# Mutations in a nanobody modelled against GrdX

Target, the GrdX protein of Proteiniborus sp. DW1: MEKVIITNNPLIKEKFASTYEVELYHKDYLGVLETVRDKIHLGHELLSHPLAGSIKPNETPYRTILISKNKKQLDMKSLTIIESAIETTKKFIANRPTPDWKDIALFDFQTVDLSLIENVLSNLI

Starting nanobody (VHH): EVQLVESGGGLVQPGGSLRLSCAASGRTFGTRLMGWFRQAPGQEREFVALIRIIDGSADYSDSAKGRFTISRDNAKNTVYLQMNSLKPEDTGVYFCAAIFLNDNGEVYWGQGTQVTVSS

Co-folded model of the target and the binder:
């Protein structure tokens, strides 16, 4: 299955642009989720979960999500997953905004995000 | 256990308008999205519009944008689809959907209302 990587993490673009189609957006975590929701309405399917189980959506500023390149009819499973993820993210942010992290922590979050998507990609092959 | 009853369908000439209603009853608590889908004979059911219960924001298919408006009346547990500038391609059975964002992603469907756009 052909894949597109949707991300706000510049490390993902740097690492994977030669191998995958990567769309880098200058948006926050919630903005990445909303971009993916727009793609789902265009007929793309989720190939990875929009939330990571190991890190809260209000702790990290970075998110990378895998979607199908091919477009079909609206996938109701993808729609319910992305809408739930957006609601969860909004609840976490409303309870506690993402901290104003220093640069070294930002690099650590970028590296964690890379590790998570590498694991997803290795399991999908 | 959500019951959805659509109404407002009918026969209309191209360029005309119709307003569909979907009344929800039963276990409506927990519904997060409501929407409209349509199905022409021999075709798959296709997305038309949805509305988010929490904030009233909406999404539309490309074919519906600019012509259709989804809205909700909280007091009546009713969702509407205002359809303007109707085309023969809009002909089909219009189904209301109520969507729960639980672990199973439950979707409840109405029985549908027929819309026929014919010159």
């Amino acid at each position: 299955m052909e894949k597109v990587i949707i991300t706000n993490n510049p490390l993902i673009k740097e690492k994977f642009a030669s191998t995958y189609e990567v769309e880098l957006y200058h948006k926050d975590y919630l903005g990445v989720l909303e971009t993916v929701r727009d793609k789902i309405h265009l007929g793309h399917e989720l190939l990875s979960h929009p939330l990571a189980g190991s890190i809260k959506p209000n702790e990290t500023p970075y998110r990378t999500i895998l979607i199908s390149k091919n477009k079909k009819q609206l996938d109701m499973k993808s729609l319910t997953i992305i809408e739930s993820a957006i609601e969860t993210t909004k609840k976490f942010i409303a309870n506690r905004p993402t901290p104003d992290w220093k640069d070294i922590a930002l690099f650590d979050f970028q590296t964690v995000d890379l590790s998570l998507i590498e694991n997803v990609l290795s399991n999908l092959i | 256990e959500v019951q959805l009853v659509e109404s407002g369908g009918g026969l209309v000439q191209p360029g005309g308008s119709l307003r569909l209603s979907c009344a929800a009853s039963g276990r409506t608590f927990g519904t997060r999205l409501m929407g409209w889908f349509r199905q022409a004979p021999g075709q798959e059911r296709e997305f038309v519009a949805l509305i988010r219960i929490i904030d009233g924001s909406a999404d539309y298919s490309d074919s519906a944008k600019g012509r259709f408006t989804i809205s909700r009346d909280n007091a009546k547990n009713t969702v509407y689809l205002q359809m303007n500038s109707l085309k023969p391609e809009d002909t089909g059975v219009y189904f209301c959907a109520a969507i729960f964002l639980n672990d199973n992603g439950e979707v409840y469907w109405g029985q549908g209302t027929q819309v026929t756009v014919s010159s």

Residues are numbered sequentially along each chain, not by an antibody scheme. The site on GrdX is largely helical, with a hydrophobic patch around Met76 and an acidic stretch bearing Glu83 and Glu87. The nanobody's Phe37, Ile99 and Val107 gather around target Met76, while its Phe47 rests against target His41 and Leu74. Its Arg32 and Arg52 form salt bridges with target Glu87 and Glu83, respectively, and its Leu33 and Leu101 lie along the same acidic stretch.

All structures and outcomes here are computed predictions, not laboratory measurements. Each trial mutates the best design so far, called the baseline, and is compared with it.

## Trial 1: R52E/L101Y

R52E/L101Y is predicted to bind much more weakly. CDR2 Arg52 pairs with target Glu83, and CDR3 Leu101 lies against target Thr80, Glu83, Ser84 and Glu87; the variant cannot be placed reliably. Charge repulsion from the glutamate and crowding by the tyrosine are both plausible, but this trial cannot separate them.

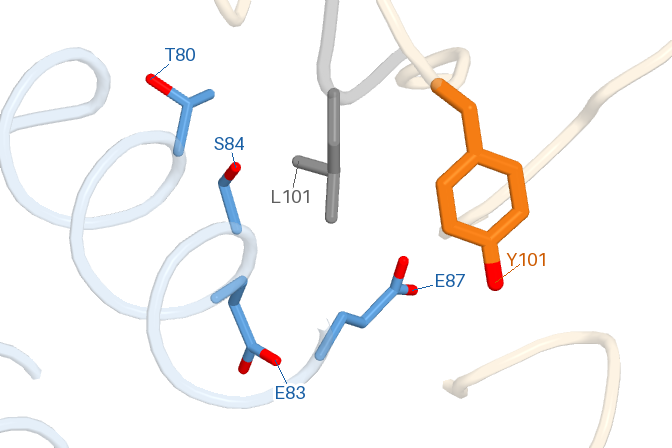
L101Y beside target Thr80, Glu83, Ser84 and Glu87, with the old side chain gray, the new one orange and target residues blue. Dashes in these pictures mark polar contacts in a single prediction; the text counts only contacts that most of the models share.

## Trial 2: R52T

R52T is computed to be strongly unfavorable, leaving the binding geometry uncertain. Threonine removes a positive charge near target Arg37, but also gives up the salt bridge to target Glu83. That bridge appears to be worth more than the repulsion costs.

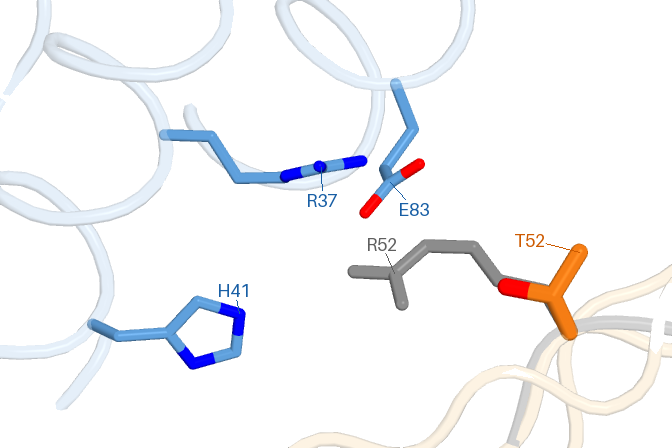
R52T with target Arg37, His41 and Glu83.

## Trial 3: R32V

With R32V in CDR1, the nanobody is predicted to bind far more weakly. Arginine lies against target Glu87 and pairs with its charge, whereas the valine variant has no well-defined complex. A short, nonpolar side chain probably offers this acidic surface too little.

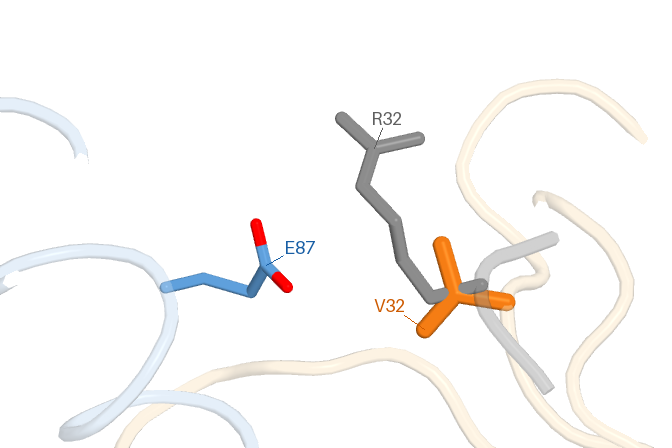
R32V next to target Glu87.

## Trial 4: L50Q/I99T

L50Q/I99T is computed to be highly unfavorable and yields no dependable placement. In the baseline, CDR2 Leu50 grazes target His41 and Leu79, and CDR3 Ile99 meets target Met76. Both mutations bring polar groups toward a largely nonpolar surface, so either could be responsible.

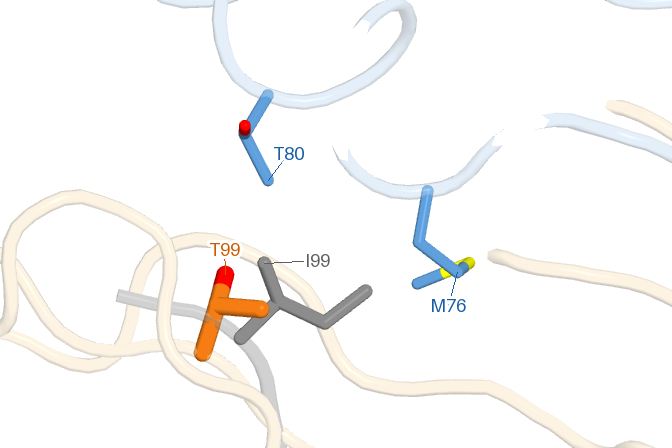
I99T with target Met76 and Thr80.

## Trial 5: F29S/F100Y

Predicted binding is essentially unchanged by F29S/F100Y, and the pair is not kept. Neither CDR1 position 29 nor CDR3 position 100 engages the target consistently, before or after mutation, which likely explains the tolerance.

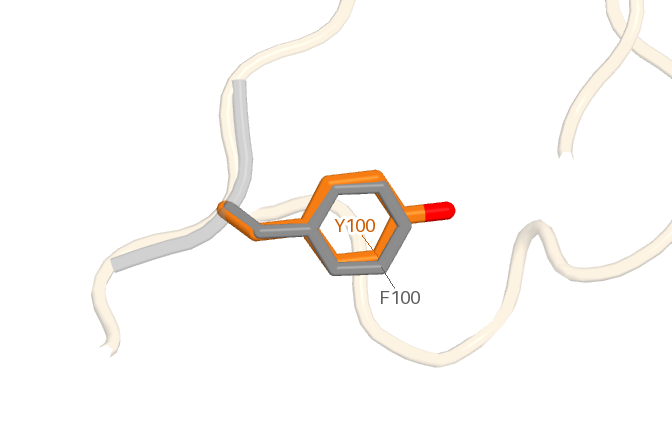
F100Y, with no target residue near enough to be drawn.

## Trial 6: D59E

D59E is predicted to bind more weakly, so the starting design remains the baseline. CDR2 Asp59 sits near the like charge of target Glu83, while the longer glutamate leans on target His41 instead. The exchange looks harmless, and the contacts do not explain the loss.

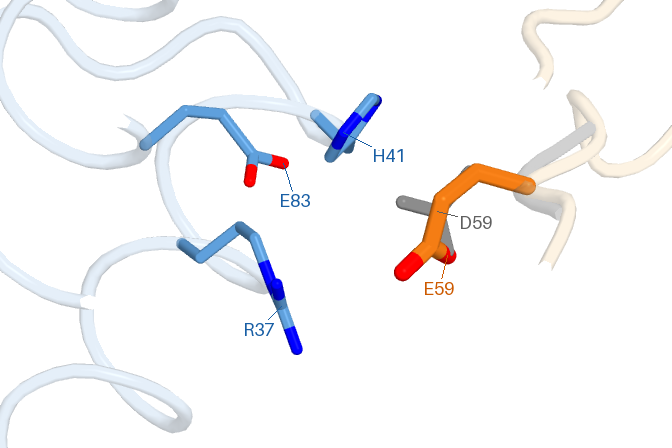
D59E among target Arg37, His41 and Glu83.

## Trial 7: I99L/N102G

I99L/N102G is computed to be favorable and becomes the baseline. In CDR3, Leu99 retains the contact with target Met76 and adds target Leu79. Where Asn102 has no consistent partner, Gly102 hydrogen-bonds through its backbone to target Thr80, including a bond between the two main chains. Nanobody Asp103 also gains a hydrogen bond to target His49. Glycine may let the loop settle closer, although this trial alone cannot assign credit.

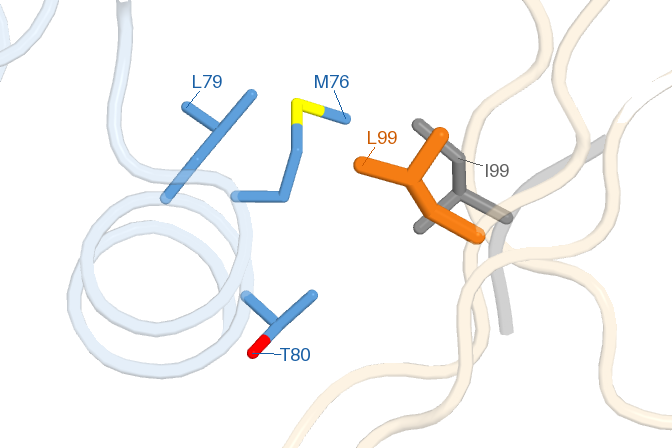
I99L with target Met76, Leu79 and Thr80.

## Trial 8: L50D

The L50D variant is predicted to bind far more weakly than the new baseline. The leucine only brushes target His41 and Leu79, yet with aspartate no reliable complex emerges. Partly burying a charge beside the hydrophobic patch may be costly.

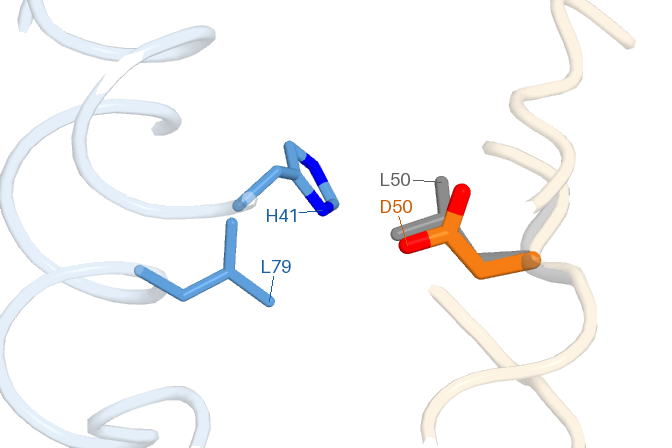
L50D near target His41 and Leu79.

## Trial 9: L99Y

L99Y is computed to be very unfavorable. Leucine fits against target Met76 and Leu79, but the tyrosine variant finds no convincing fit. Its large, hydroxyl-bearing ring probably exceeds the available space.

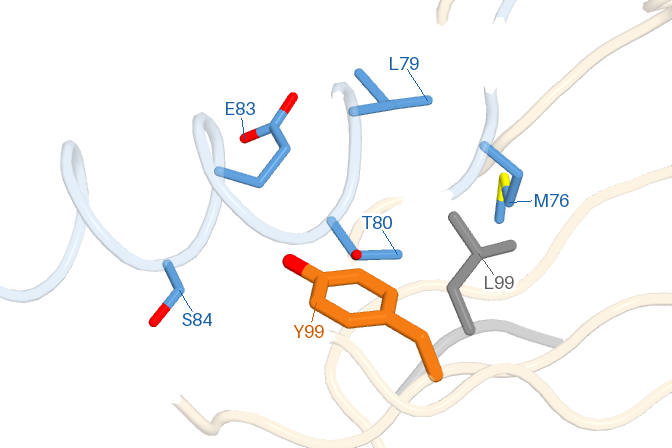
L99Y with target Met76, Leu79, Thr80, Glu83 and Ser84.

## Trial 10: D103G

With D103G, binding is predicted to be much weaker and the nanobody's position becomes uncertain. Glycine lacks the carboxylate of CDR3 Asp103, which hydrogen-bonds to target His49. Losing that bond, loosening the loop with a second consecutive glycine, or both could account for the result.

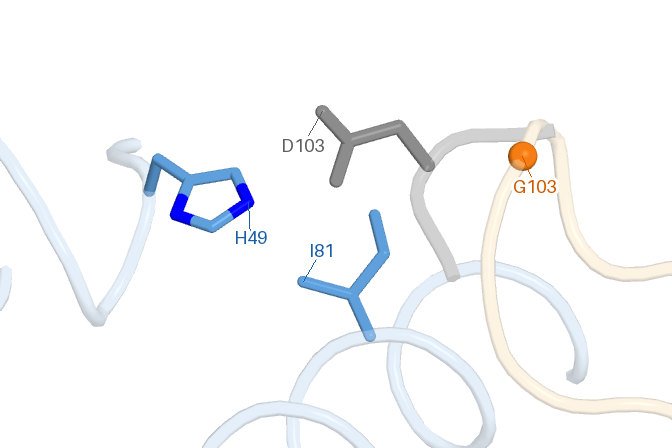
D103G with target His49 and Ile81.

## Trial 11: F100T/L101S

F100T/L101S is computed to be strongly unfavorable, with no trustworthy bound arrangement. Nanobody Phe100 only skims target Thr80, whereas Leu101 covers target Thr80, Glu83 and Ser84. Two small polar residues plausibly strip CDR3 of packing surface or internal support, though their separate effects are unknown.

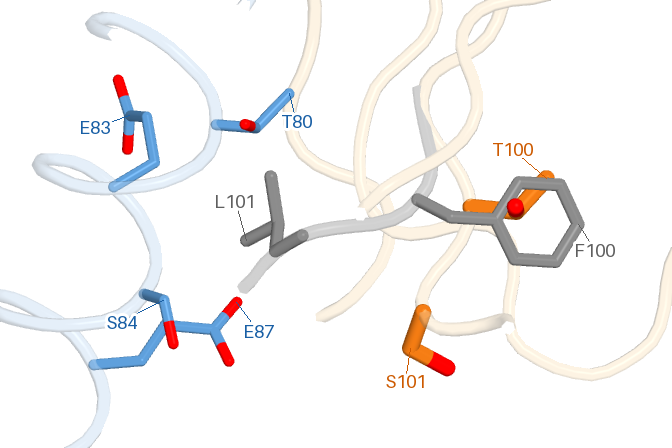
F100T/L101S beside target Thr80, Glu83, Ser84 and Glu87.

## Trial 12: D103E/G105P

The D103E/G105P pair is predicted to bind much more weakly. In the baseline CDR3, Asp103 bonds to target His49 and Gly105 lightly touches target Thr80; the variant's contacts cannot be assigned. The longer acid may misplace the hydrogen bond, or proline may distort the loop.

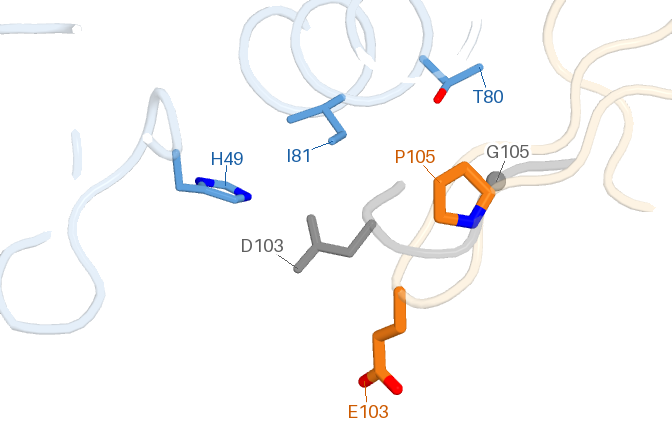
D103E/G105P with target His49, Thr80 and Ile81.

## Trial 13: L99Y/F100G

L99Y/F100G is computed to be highly unfavorable. It replaces the leucine lying against target Met76 and Leu79 and the phenylalanine grazing target Thr80, and no clear binding mode remains. Removing the neighboring ring does not rescue tyrosine at nanobody position 99.

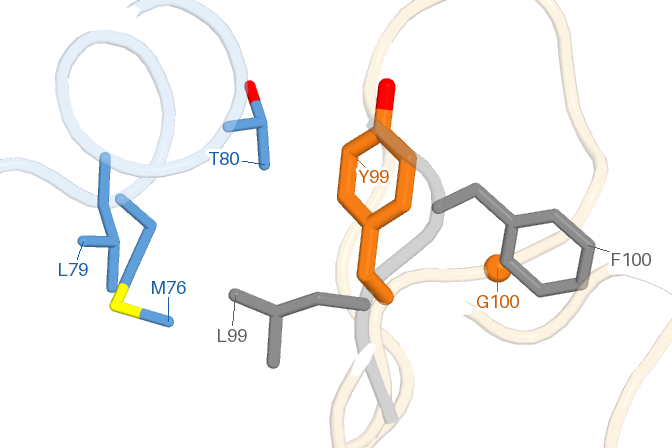
L99Y/F100G with target Met76, Leu79 and Thr80.

## Trial 14: L101Y

On its own, L101Y is predicted to bind far more weakly. The leucine's packing along target Thr80, Glu83 and Ser84 gives way to an ill-defined complex, suggesting that tyrosine is too bulky for this helix face. It may therefore also contribute to the loss in trial 1.

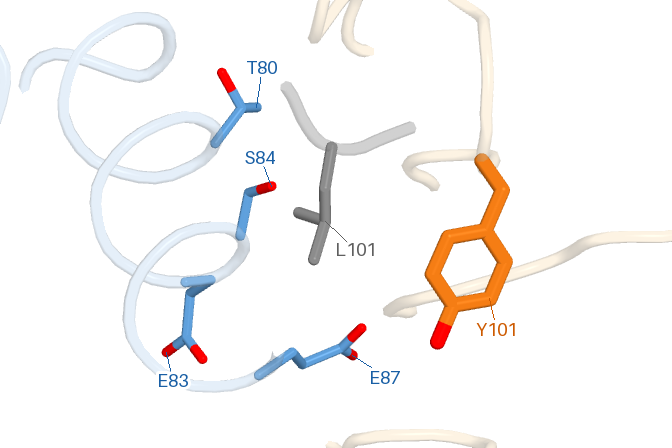
L101Y alongside target Thr80, Glu83, Ser84 and Glu87.

## Trial 15: L99I

The reversion L99I is predicted to bind more tightly and is carried forward. Isoleucine keeps target Met76 but releases target Leu79, which nanobody Leu33 now contacts, perhaps giving a better overall fit. This baseline differs from the start only by N102G, so the gain in trial 7 can be attributed to the glycine.

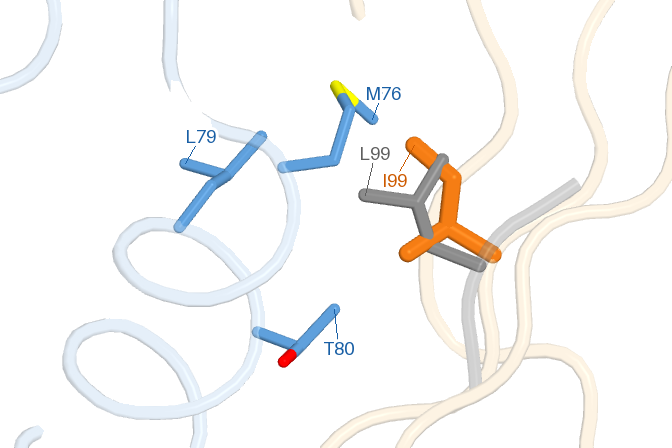
L99I with target Met76, Leu79 and Thr80.

## Trial 16: R32K

R32K is computed to be favorable and joins the baseline. Lysine preserves the salt bridge to target Glu87, consistent with a need for positive charge that valine cannot meet. Elsewhere, nanobody Asp59 gains packing against target His41, while the nanobody's Phe37 and Leu101 lose contact with target Leu74 and Thr80, respectively. These shifts do not clearly explain lysine's advantage over arginine.

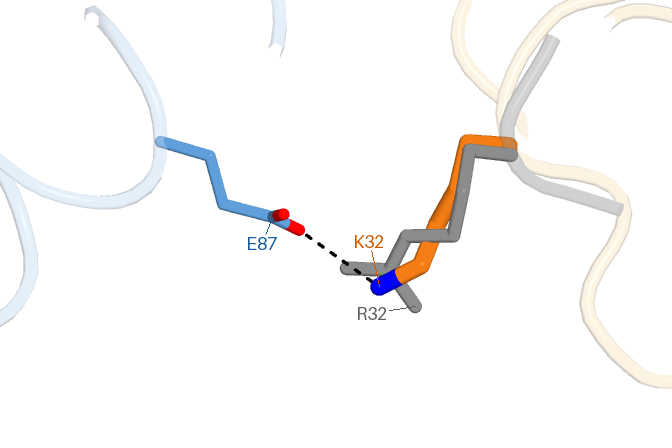
R32K next to target Glu87.

## Final design: R32K/N102G

The best design overall: EVQLVESGGGLVQPGGSLRLSCAASGRTFGTKLMGWFRQAPGQEREFVALIRIIDGSADYSDSAKGRFTISRDNAKNTVYLQMNSLKPEDTGVYFCAAIFLGDNGEVYWGQGTQVTVSS

It carries R32K/N102G, has a confidently modelled interface, and is predicted to bind much more tightly than the starting nanobody.

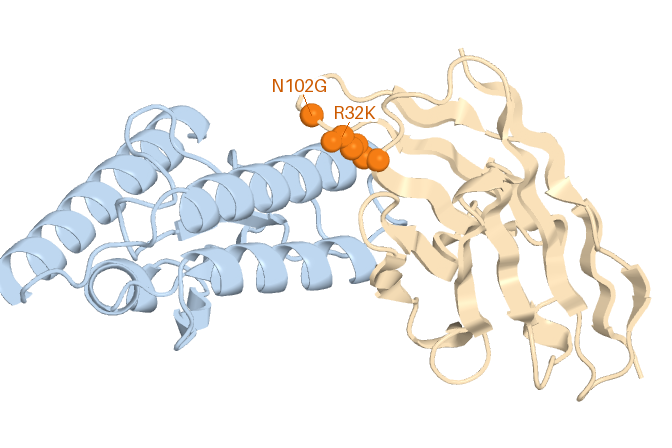
The final complex, with GrdX pale blue, the nanobody pale orange and the mutated positions, R32K and N102G, as orange spheres.

## What the predictions favor against GrdX

At the hydrophobic patch, the predictions favor nonpolar side chains of matching size. The nanobody's Phe37, Ile99, Val107 and Trp109 surround target Met76, its Leu33 and Leu50 meet target Leu79, and its Phe47 covers target His41 and Leu74. Of these nanobody positions, only 50 and 99 are varied. Position 99 does best with isoleucine, less well with leucine and poorly with tyrosine, and position 50 strongly prefers leucine to aspartate.

Along the acidic stretch, they favor positive charges on the binder: Arg52 opposite target Glu83, and lysine ahead of arginine at position 32 opposite target Glu87. In CDR3, they favor Leu101 against the helix, Gly102 for backbone hydrogen bonds to target Thr80, and Asp103 to reach target His49.

The changes to avoid in the binder are removing either positive charge, placing tyrosine at 99 or 101, introducing an acid at 50, lengthening Asp59 to glutamate and replacing Asp103 with glycine. L50Q/I99T, F100T/L101S and D103E/G105P are also computed to be strongly unfavorable, but that evidence applies only to each pair as a whole.